# Side-chain swaps in a minibinder against a bacterial PilT domain protein

A phenylalanine on a surface helix, with isoleucines and leucines for neighbours, marks this site on a bacterial PilT domain protein. A 63-residue minibinder was modelled against it. All structures and outcomes here were computed, and none was confirmed by experiment.

Target sequence: MTMYLIDTNIWLERLLDQDRSAEVQRLLAALPSRHLALSHFSLHSISVILGRYRRPDALIQFIDDLFITGDVHLVTVPPESFGRIVDAMTSHHLDFDDAYQYVATRLISGELVSFDADFDRSDLRRLTPATVFARLTASDTPPA

Starting binder: NEDEFEEDFEEMFALLFETIDEYIEENGEEEYIITSAQFREIYKQFKAEWAEYLAEKRARLAQ

Folding the sequences together gives this model.
């Protein structure tokens, strides 16, 4: 069973009703919430952004949906692993935000879902909503 | 006073993340994954402290 770390930009697409919001909603509806993870960094970033838009009710609803009603996991990179973040920044040419998500994904032995192609500079095989759907539908396709 | 609720949003966010961080500190390195059940305990503590903050602020403003 695969854990999916869902990157900040995926959550924001849905929360801010951006161009790919419907695609993200279909992804999140297709996966059991117990298979999803959100990093502490992502939760903080989302909270700051929603606060700046004066949408604290959206933040509370987000928390309720993920953690109170759902079974999403919260992932934090512990201090002893911060060296791994710095190593990822250097080795894979990732900024701190992306390197945090990289390390968080590795800590849970999971897969990263993100629209950010910068992760393709790393040895992580980045998924998008489209590639997750392709995986799910390929397993259901009957032989010709 | 409605104007002071907007100032409270930043305090709410700070308290929420302080509560999360305290939980992580108490559980040490083995808790890099926080389950939804654990988060519900964190959230219950946060809501209790937030309610207390608001009650204390309202009492001060009524003076």
């Amino acid at each position: 069973m695969t854990m999916y770390l869902i990157d900040t930009n995926i959550w924001l697409e849905r929360l801010l009703d951006q161009d790919r919001s419907a695609e993200v909603q279909r992804l999140l509806a297709a996966l059991p919430s117990r298979h999803l993870a959100l990093s502490h960094f992502s939760l903080h970033s989302i909270s700051v952004i929603l606060g700046r838009y004066r949408r604290p009710d959206a933040l509370i609803q987000f928390i309720d949906d993920l953690f109170i009603t759902g079974d999403v996991h919260l992932v934090t990179v512990p201090p002893e692993s911060f060296g791994r973040i710095v190593d990822a920044m250097t080795s894979h040419h990732l900024d701190f935000d992306d390197a945090y998500q990289y390390v968080a994904t590795r800590l849970i032995s999971g897969e990263l879902v993100s629209f950010d192609a910068d992760f393709d500079r790393s040895d992580l095989r980045r998924l998008t909503p489209a590639t997750v759907f392709a995986r799910l539908t390929a397993s259901d396709t009957p032989p010709a | 006073n409605e104007d002071e609720f907007e100032e409270d949003f930043e305090e709410m966010f700070a308290l929420l993340f302080e509560t999360i961080d305290e939980y992580i500190e108490e559980n040490g390195e083995e808790e890099y994954i926080i389950t939804s059940a654990q988060f519900r305990e964190i959230y219950k503590q946060f809501k209790a402290e937030w309610a207390e903050y608001l009650a204390e602020k309202r009492a001060r403003l009524a003076q």

In the starting model, the binder's third helix laid Phe39 against that phenylalanine, target Phe67. Its second helix ran along the target from His40 to Leu59, and the loop between these helices made backbone hydrogen bonds with target Leu74 and Thr76. Each candidate was compared with the parent sequence, meaning the best design up to that point.

## Leucine 16 to tyrosine

Changing binder leucine 16 to tyrosine was predicted to diminish binding sharply. Leu16, in the second helix, had only grazed target Ile63, and the candidate could not be placed reliably. A large polar ring may not have fitted there.

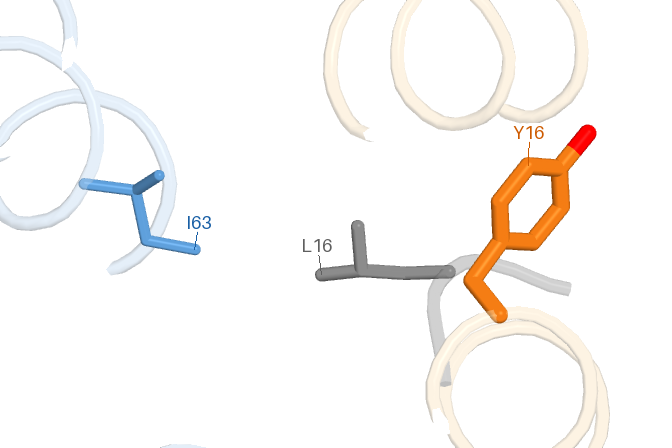
Leucine 16 to tyrosine beside target Ile63, with the old side chain gray, the new one orange and the target blue. Dashes in these pictures mark polar contacts in a single prediction; some don't hold up in repeat predictions, and the text doesn't count them.

## Isoleucine 33 to tryptophan

With the swap of isoleucine 33 to tryptophan in the binder's loop, the modelled interaction got much weaker. Isoleucine had rested on target His73 and Ile108. Tryptophan kept both and reached Met3 and Val75 as well, so the contacts did not explain the loss. A beta-branched residue may better support the extended backbone that pairs with the target's strand.

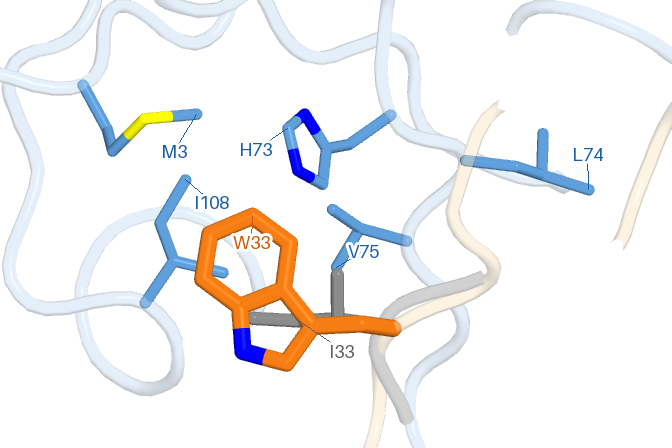
Isoleucine 33 to tryptophan among target Met3, His73, Val75 and Ile108.

## Phenylalanine 39 to tyrosine

Swapping binder phenylalanine 39 to tyrosine was expected to hurt badly. The original ring sat against target Ile63, Phe67 and Leu74, whereas the candidate found no dependable binding position. The added hydroxyl probably faced the cost of burial without a hydrogen-bond partner.

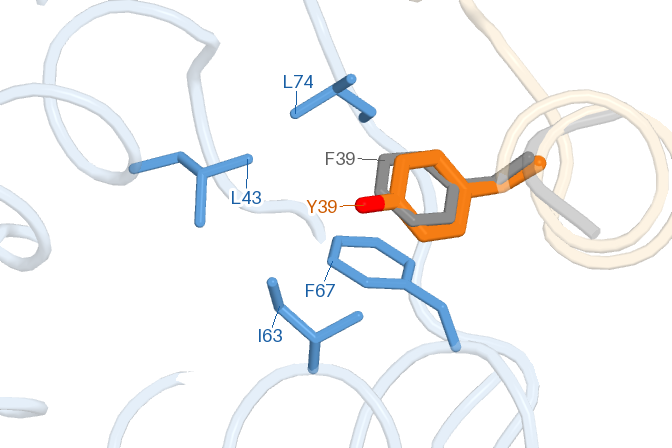
Phenylalanine 39 to tyrosine with target Leu43, Ile63, Phe67 and Leu74.

## Serine 36 to threonine

Predicted binding fell steeply on changing serine 36 to threonine in the binder's third helix. Serine had lain against target Asp71 and hydrogen-bonded to it. Threonine also carries a hydroxyl, yet the binder's placement became uncertain, which suggested little room for an extra methyl group.

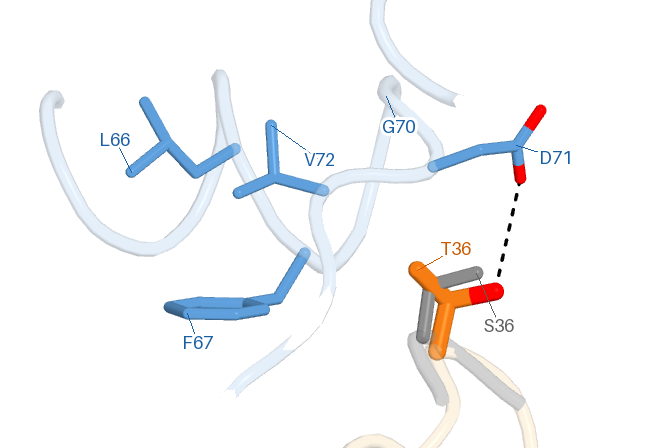
Serine 36 to threonine near target Leu66, Phe67, Gly70 and Asp71.

## Serine 36 to alanine

Changing binder serine 36 to alanine was predicted to boost binding. Alanine gave up the hydrogen bond to target Asp71 but stayed against that residue and also met Phe67. A small, nonpolar, helix-favoring side chain apparently suited this spot better than a hydroxyl did. This candidate became the parent sequence.

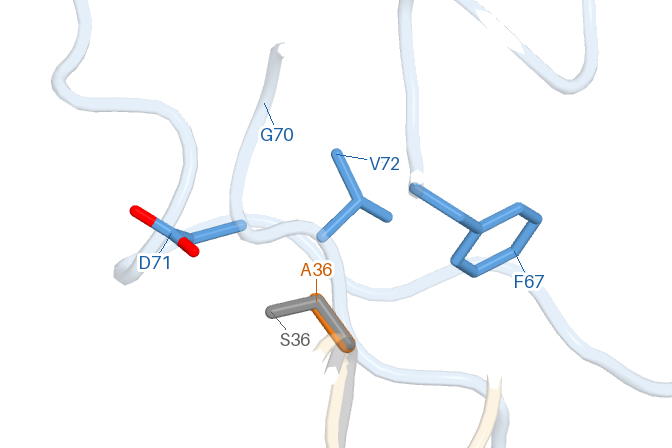
Serine 36 to alanine beside target Phe67, Gly70, Asp71 and Val72.

## Phenylalanine 13 to tyrosine, isoleucine 24 to glutamate, tyrosine 32 to serine

Combining binder phenylalanine 13 to tyrosine, isoleucine 24 to glutamate and tyrosine 32 to serine made the modelled interaction weaker. In the new parent sequence, Phe13 touched target His44, Ser47 and Val48, of which tyrosine kept only Ser47. Glu24 stayed on target Thr76 and added a hydrogen bond. Ser32 retained the backbone bond to Thr76 but lost target Pro78 and Leu107. Lost packing may have outweighed the new bond, though no swap was isolated.

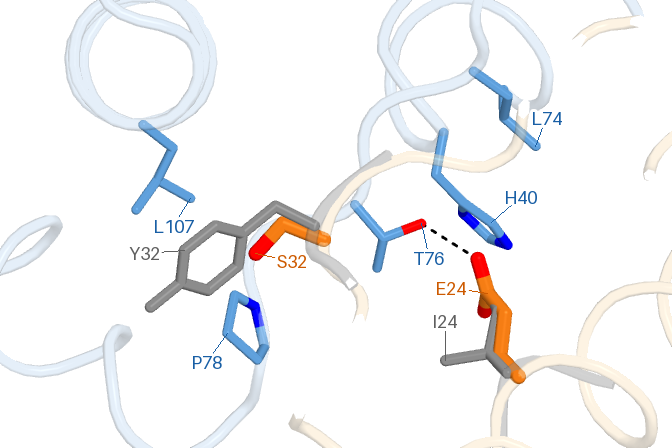
Tyrosine 32 to serine and isoleucine 24 to glutamate around target Thr76, Pro78 and Leu107.

## Glutamate 2 to phenylalanine, methionine 12 to arginine, alanine 36 to leucine

Together, binder glutamate 2 to phenylalanine, methionine 12 to arginine and alanine 36 to leucine were expected to hurt greatly. Glu2, in the first helix, had brushed target Arg54, and Met12 had lightly met target Pro56, Leu59 and Ile60. No trustworthy complex emerged. Leucine may have crowded target Phe67 and Asp71, or arginine may have brought charge to a nonpolar surface.

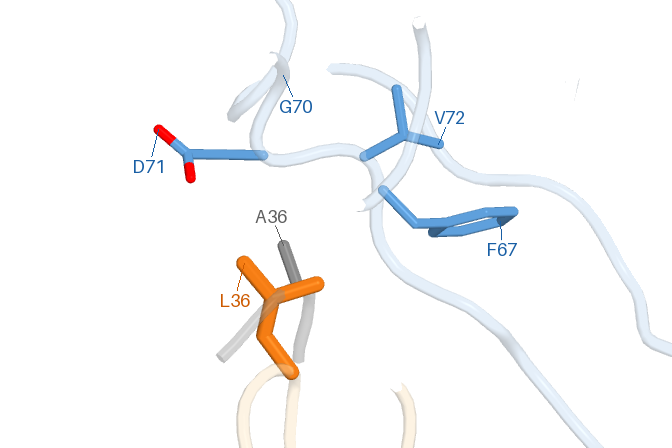
Alanine 36 to leucine with target Phe67, Gly70, Asp71 and Val72.

## Phenylalanine 17 to tryptophan

The swap of phenylalanine 17 to tryptophan, in the binder's second helix, left the modelled interaction far weaker. Tryptophan still lay on target His40, Leu43 and His44 but lost Ser47. Elsewhere, binder Phe5 left target Arg54 and Pro56, and binder Asp21 lost its hydrogen bond to target His40. The larger ring seemed to have shifted the binder along this face.

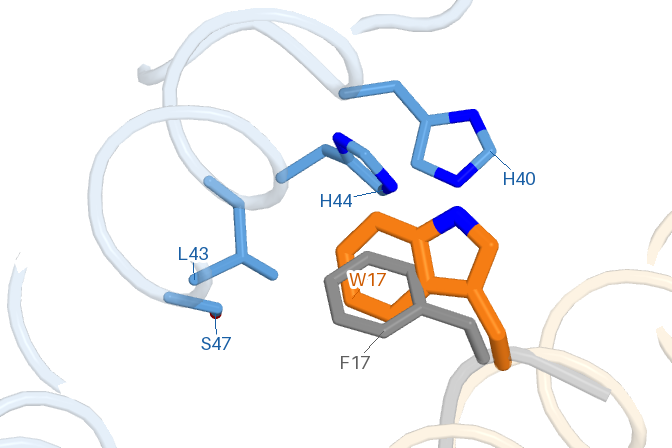
Phenylalanine 17 to tryptophan against target His40, Leu43, His44 and Ser47.

## Phenylalanine 39 to valine

Taking binder phenylalanine 39 to valine was predicted to diminish binding severely. The candidate had no convincing position on the target. Valine is nonpolar but was probably too short to span target Ile63, Phe67 and Leu74 as the ring had.

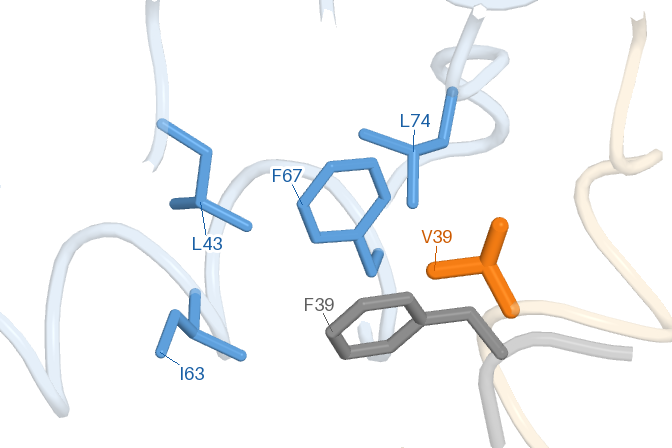
Phenylalanine 39 to valine facing target Leu43, Ile63, Phe67 and Leu74.

## Phenylalanine 39 to tyrosine alongside Ala36

Binder phenylalanine 39 to tyrosine recurred, now in the parent sequence carrying Ala36, and was again expected to hurt badly. As before, a defined fit against target Ile63, Phe67 and Leu74 gave way to an uncertain complex. The nearby alanine evidently did not make the hydroxyl acceptable.

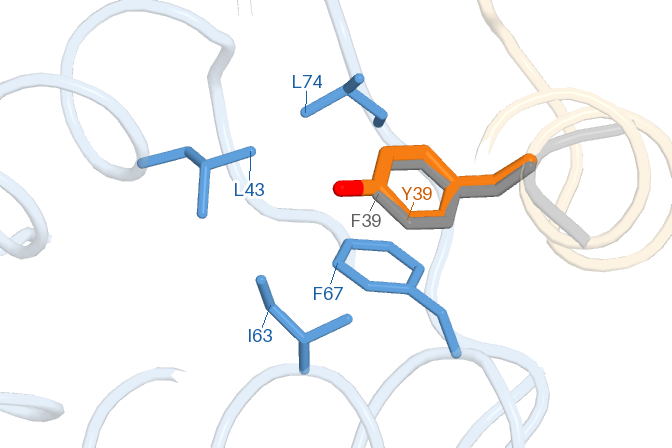
Phenylalanine 39 to tyrosine amid target Leu43, Ile63, Phe67 and Leu74.

## Methionine 12 to leucine, phenylalanine 17 to arginine, phenylalanine 39 to glutamate

A candidate with binder methionine 12 to leucine, phenylalanine 17 to arginine and phenylalanine 39 to glutamate had a much weaker modelled interaction. It could not be positioned with confidence. Charges replaced both the ring beside target Leu43 and the ring against target Phe67, while the swap at 12 altered only a light contact. Losing Phe39 was a plausible cause given the single swaps there, but the effects could not be separated.

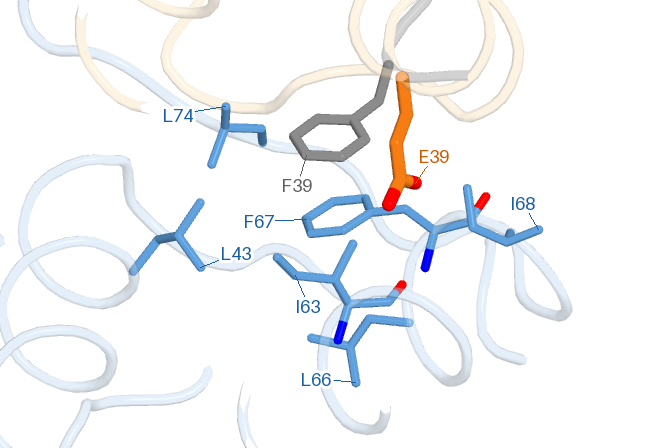
Phenylalanine 39 to glutamate, laid onto the earlier design's pose, near target Ile63, Phe67 and Leu74.

## Phenylalanine 5 to glutamate, aspartate 21 to glutamate, alanine 36 to serine

Binder phenylalanine 5 to glutamate, aspartate 21 to glutamate and alanine 36 to serine were jointly predicted to diminish binding. Phe5 had rested on target Arg54 and Pro56, whereas Glu5 only skimmed Arg54. The longer Glu21 lost the hydrogen bond to target His40. Ser36 regained its bond to target Asp71 and still touched Phe67, so contact with that ring alone probably did not explain alanine's earlier advantage. Any of these swaps could have contributed.

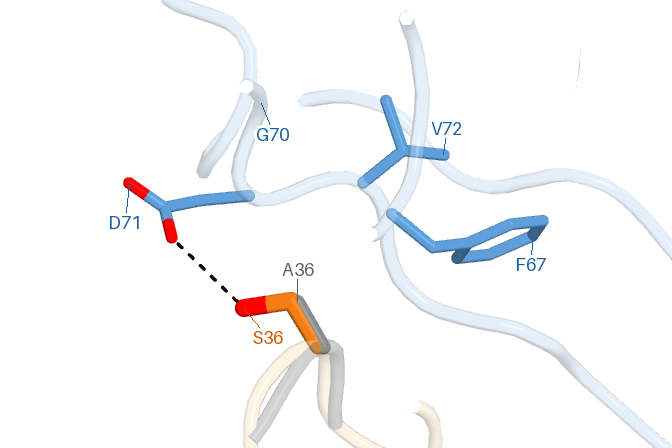
Alanine 36 to serine next to target Phe67, Gly70, Asp71 and Val72.

## Phenylalanine 9 to lysine

Changing phenylalanine 9 to lysine, early in the binder's second helix, was expected to hurt. The ring had covered target Gly51, Pro56 and Leu59. Lysine kept Pro56 and hydrogen-bonded to the Gly51 backbone, but put its positive charge near target Arg54. Binder Phe5 also lost Arg54, while binder Ile20 gained target His40. Repulsion and reduced packing probably outweighed the gains.

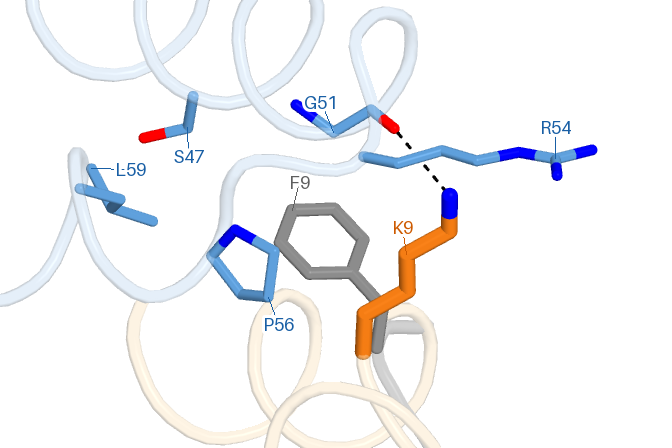
Phenylalanine 9 to lysine among target Gly51, Arg54, Pro56 and Leu59.

## Phenylalanine 17 to histidine, tyrosine 32 to phenylalanine, isoleucine 34 to phenylalanine

After the swaps of binder phenylalanine 17 to histidine, tyrosine 32 to phenylalanine and isoleucine 34 to phenylalanine, the modelled interaction got far weaker. His17 hydrogen-bonded to target His40 but lost Ser47. The loop kept its backbone bonds, although Phe32 no longer lay against target Leu107, nor Phe34 against target Leu74.

Binder Ile20 gained target His40, but binder Glu6, Phe9 and Asp21 lost their respective links to target Arg54, Pro56 and His40. The disturbance was widespread and could not be assigned to one swap.

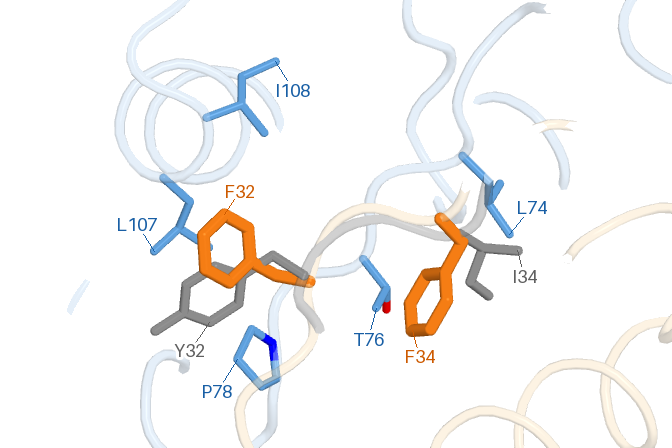
Tyrosine 32 to phenylalanine and isoleucine 34 to phenylalanine with target Leu74, Thr76, Pro78 and Leu107.

## Leucine 16 to tryptophan

Swapping binder leucine 16 to tryptophan was predicted to diminish binding greatly. Where leucine had sat at the edge of target Ile63, tryptophan left the whole complex in doubt. The result echoed tyrosine and suggested that a light contact need not mean spare room.

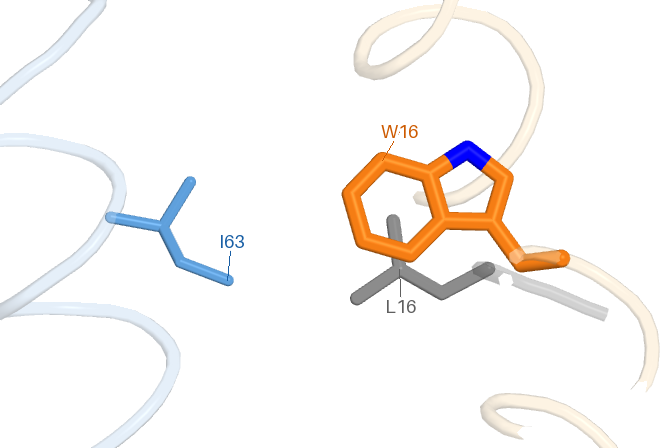
Leucine 16 to tryptophan near target Ile63.

## Leucine 16 to glycine

Changing binder leucine 16 to glycine was expected to hurt, though less than the aromatic swaps had. Glycine made no consistent contact with the target. Its flexibility may have loosened the helix, or leucine may have supported the binder's own fold, since the faint touch on target Ile63 explained little.

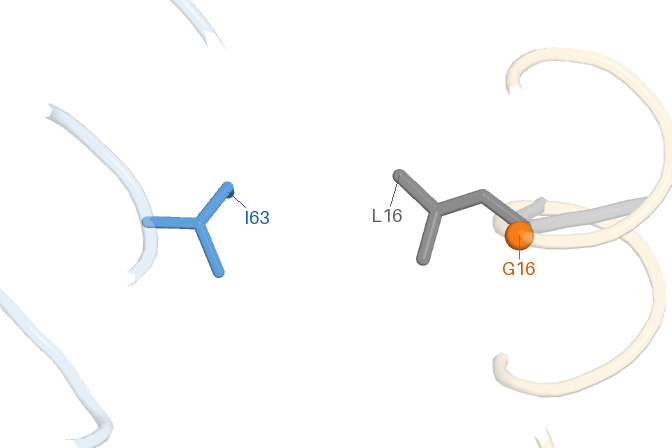
Leucine 16 to glycine beside target Ile63.

## Tyrosine 43 to methionine

With tyrosine 43 to methionine in the binder's third helix, the modelled interaction became much weaker. Both side chains lay on target Ile63 and Ile68, so the local contacts offered no explanation. Binder Lys47 gained a salt bridge to target Asp64, but binder Phe9 lost target Pro56 and binder Asp21 lost its bond to target His40. The rigid ring may have helped seat the whole binder.

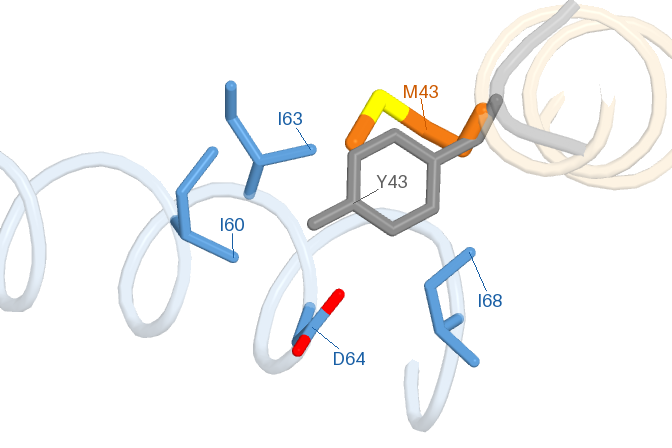
Tyrosine 43 to methionine with target Ile60, Ile63, Asp64 and Ile68.

## Phenylalanine 9 to tyrosine, phenylalanine 13 to valine, tyrosine 32 to valine

Binder phenylalanine 9 to tyrosine, phenylalanine 13 to valine and tyrosine 32 to valine were together predicted to boost binding. Tyr9 kept target Gly51, Pro56 and Leu59 and also reached Ser47, hydrogen-bonding to its backbone. Val13 touched only target Ser47, giving up His44 and Val48, and binder Phe17 no longer met Ser47. Val32 preserved the backbone bond to target Thr76 and the packing against Pro78 and Leu107.

The smaller residue at 13 may have made room for the Tyr9 hydroxyl, and valine may have suited the extended loop, but none of these swaps was tested alone. All three passed into the parent sequence.

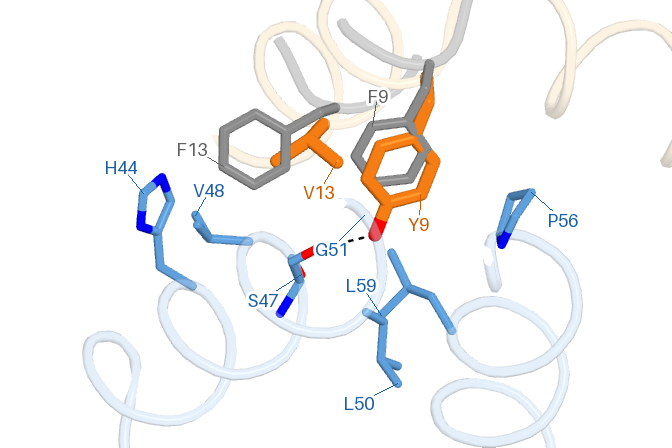
Phenylalanine 9 to tyrosine and phenylalanine 13 to valine along target His44, Ser47, Gly51, Pro56 and Leu59.

## Leucine 16 to valine, isoleucine 20 to tyrosine, tyrosine 43 to arginine

The combination of binder leucine 16 to valine, isoleucine 20 to tyrosine and tyrosine 43 to arginine was expected to hurt severely. Leu16 had grazed target Ile63, Ile20 had rested on target Leu74, and Tyr43 had covered target Ile63 and Ile68. The candidate yielded no reliable arrangement. Branching at 16, bulk at 20 or charge at 43 could each have disturbed this nonpolar region.

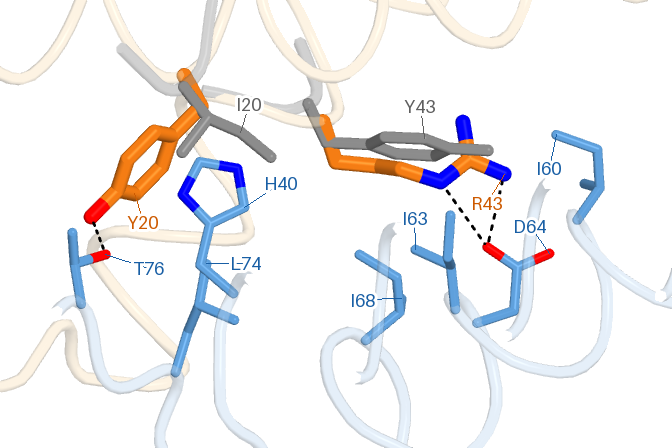
Tyrosine 43 to arginine and isoleucine 20 to tyrosine with target His40, Ile63, Ile68 and Leu74.

## The resulting design

The best design carried serine 36 to alanine, phenylalanine 9 to tyrosine, phenylalanine 13 to valine and tyrosine 32 to valine. Its modelled interaction was far stronger than the starting binder's, and its interface was predicted with confidence.

Final binder: NEDEFEEDYEEMVALLFETIDEYIEENGEEEVIITAAQFREIYKQFKAEWAEYLAEKRARLAQ

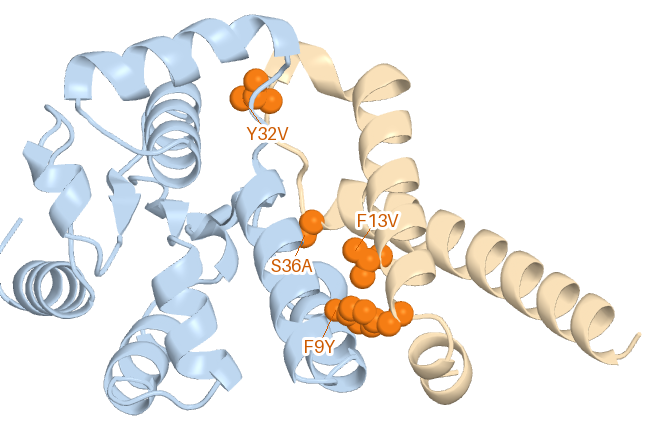
The final complex, with the target pale blue, the binder pale orange and the side chains that differ from the start as orange spheres.

## What this target wants from a binder

The predictions favored phenylalanine at binder position 39, against target Ile63, Phe67 and Leu74, and tyrosine at 43, over target Ile63 and Ile68. Position 36 did best with alanine, followed by serine. Nearby, binder Arg40 bonded to the target backbone and formed a salt bridge with target Asp71, although it was never varied.

Along the binder's second helix, the preferred pattern was leucine at 16, phenylalanine at 17 against target His40, Leu43 and His44, and aspartate at 21 bonded to His40. Tyr9 and Val13 were favored as a set with Val32. In the loop, the best model had compact, branched nonpolar residues at 32 to 34, with the backbone paired to target Leu74 and Thr76.

The predictions argued against extra bulk at binder positions 16, 17, 33 and 36, a hydroxyl or a short side chain at 39, methionine at 43, and lysine at 9 near target Arg54. Several candidates gained a hydrogen bond or salt bridge and still had weaker predicted binding, so new polar contacts looked most promising where the surrounding nonpolar fit was largely preserved.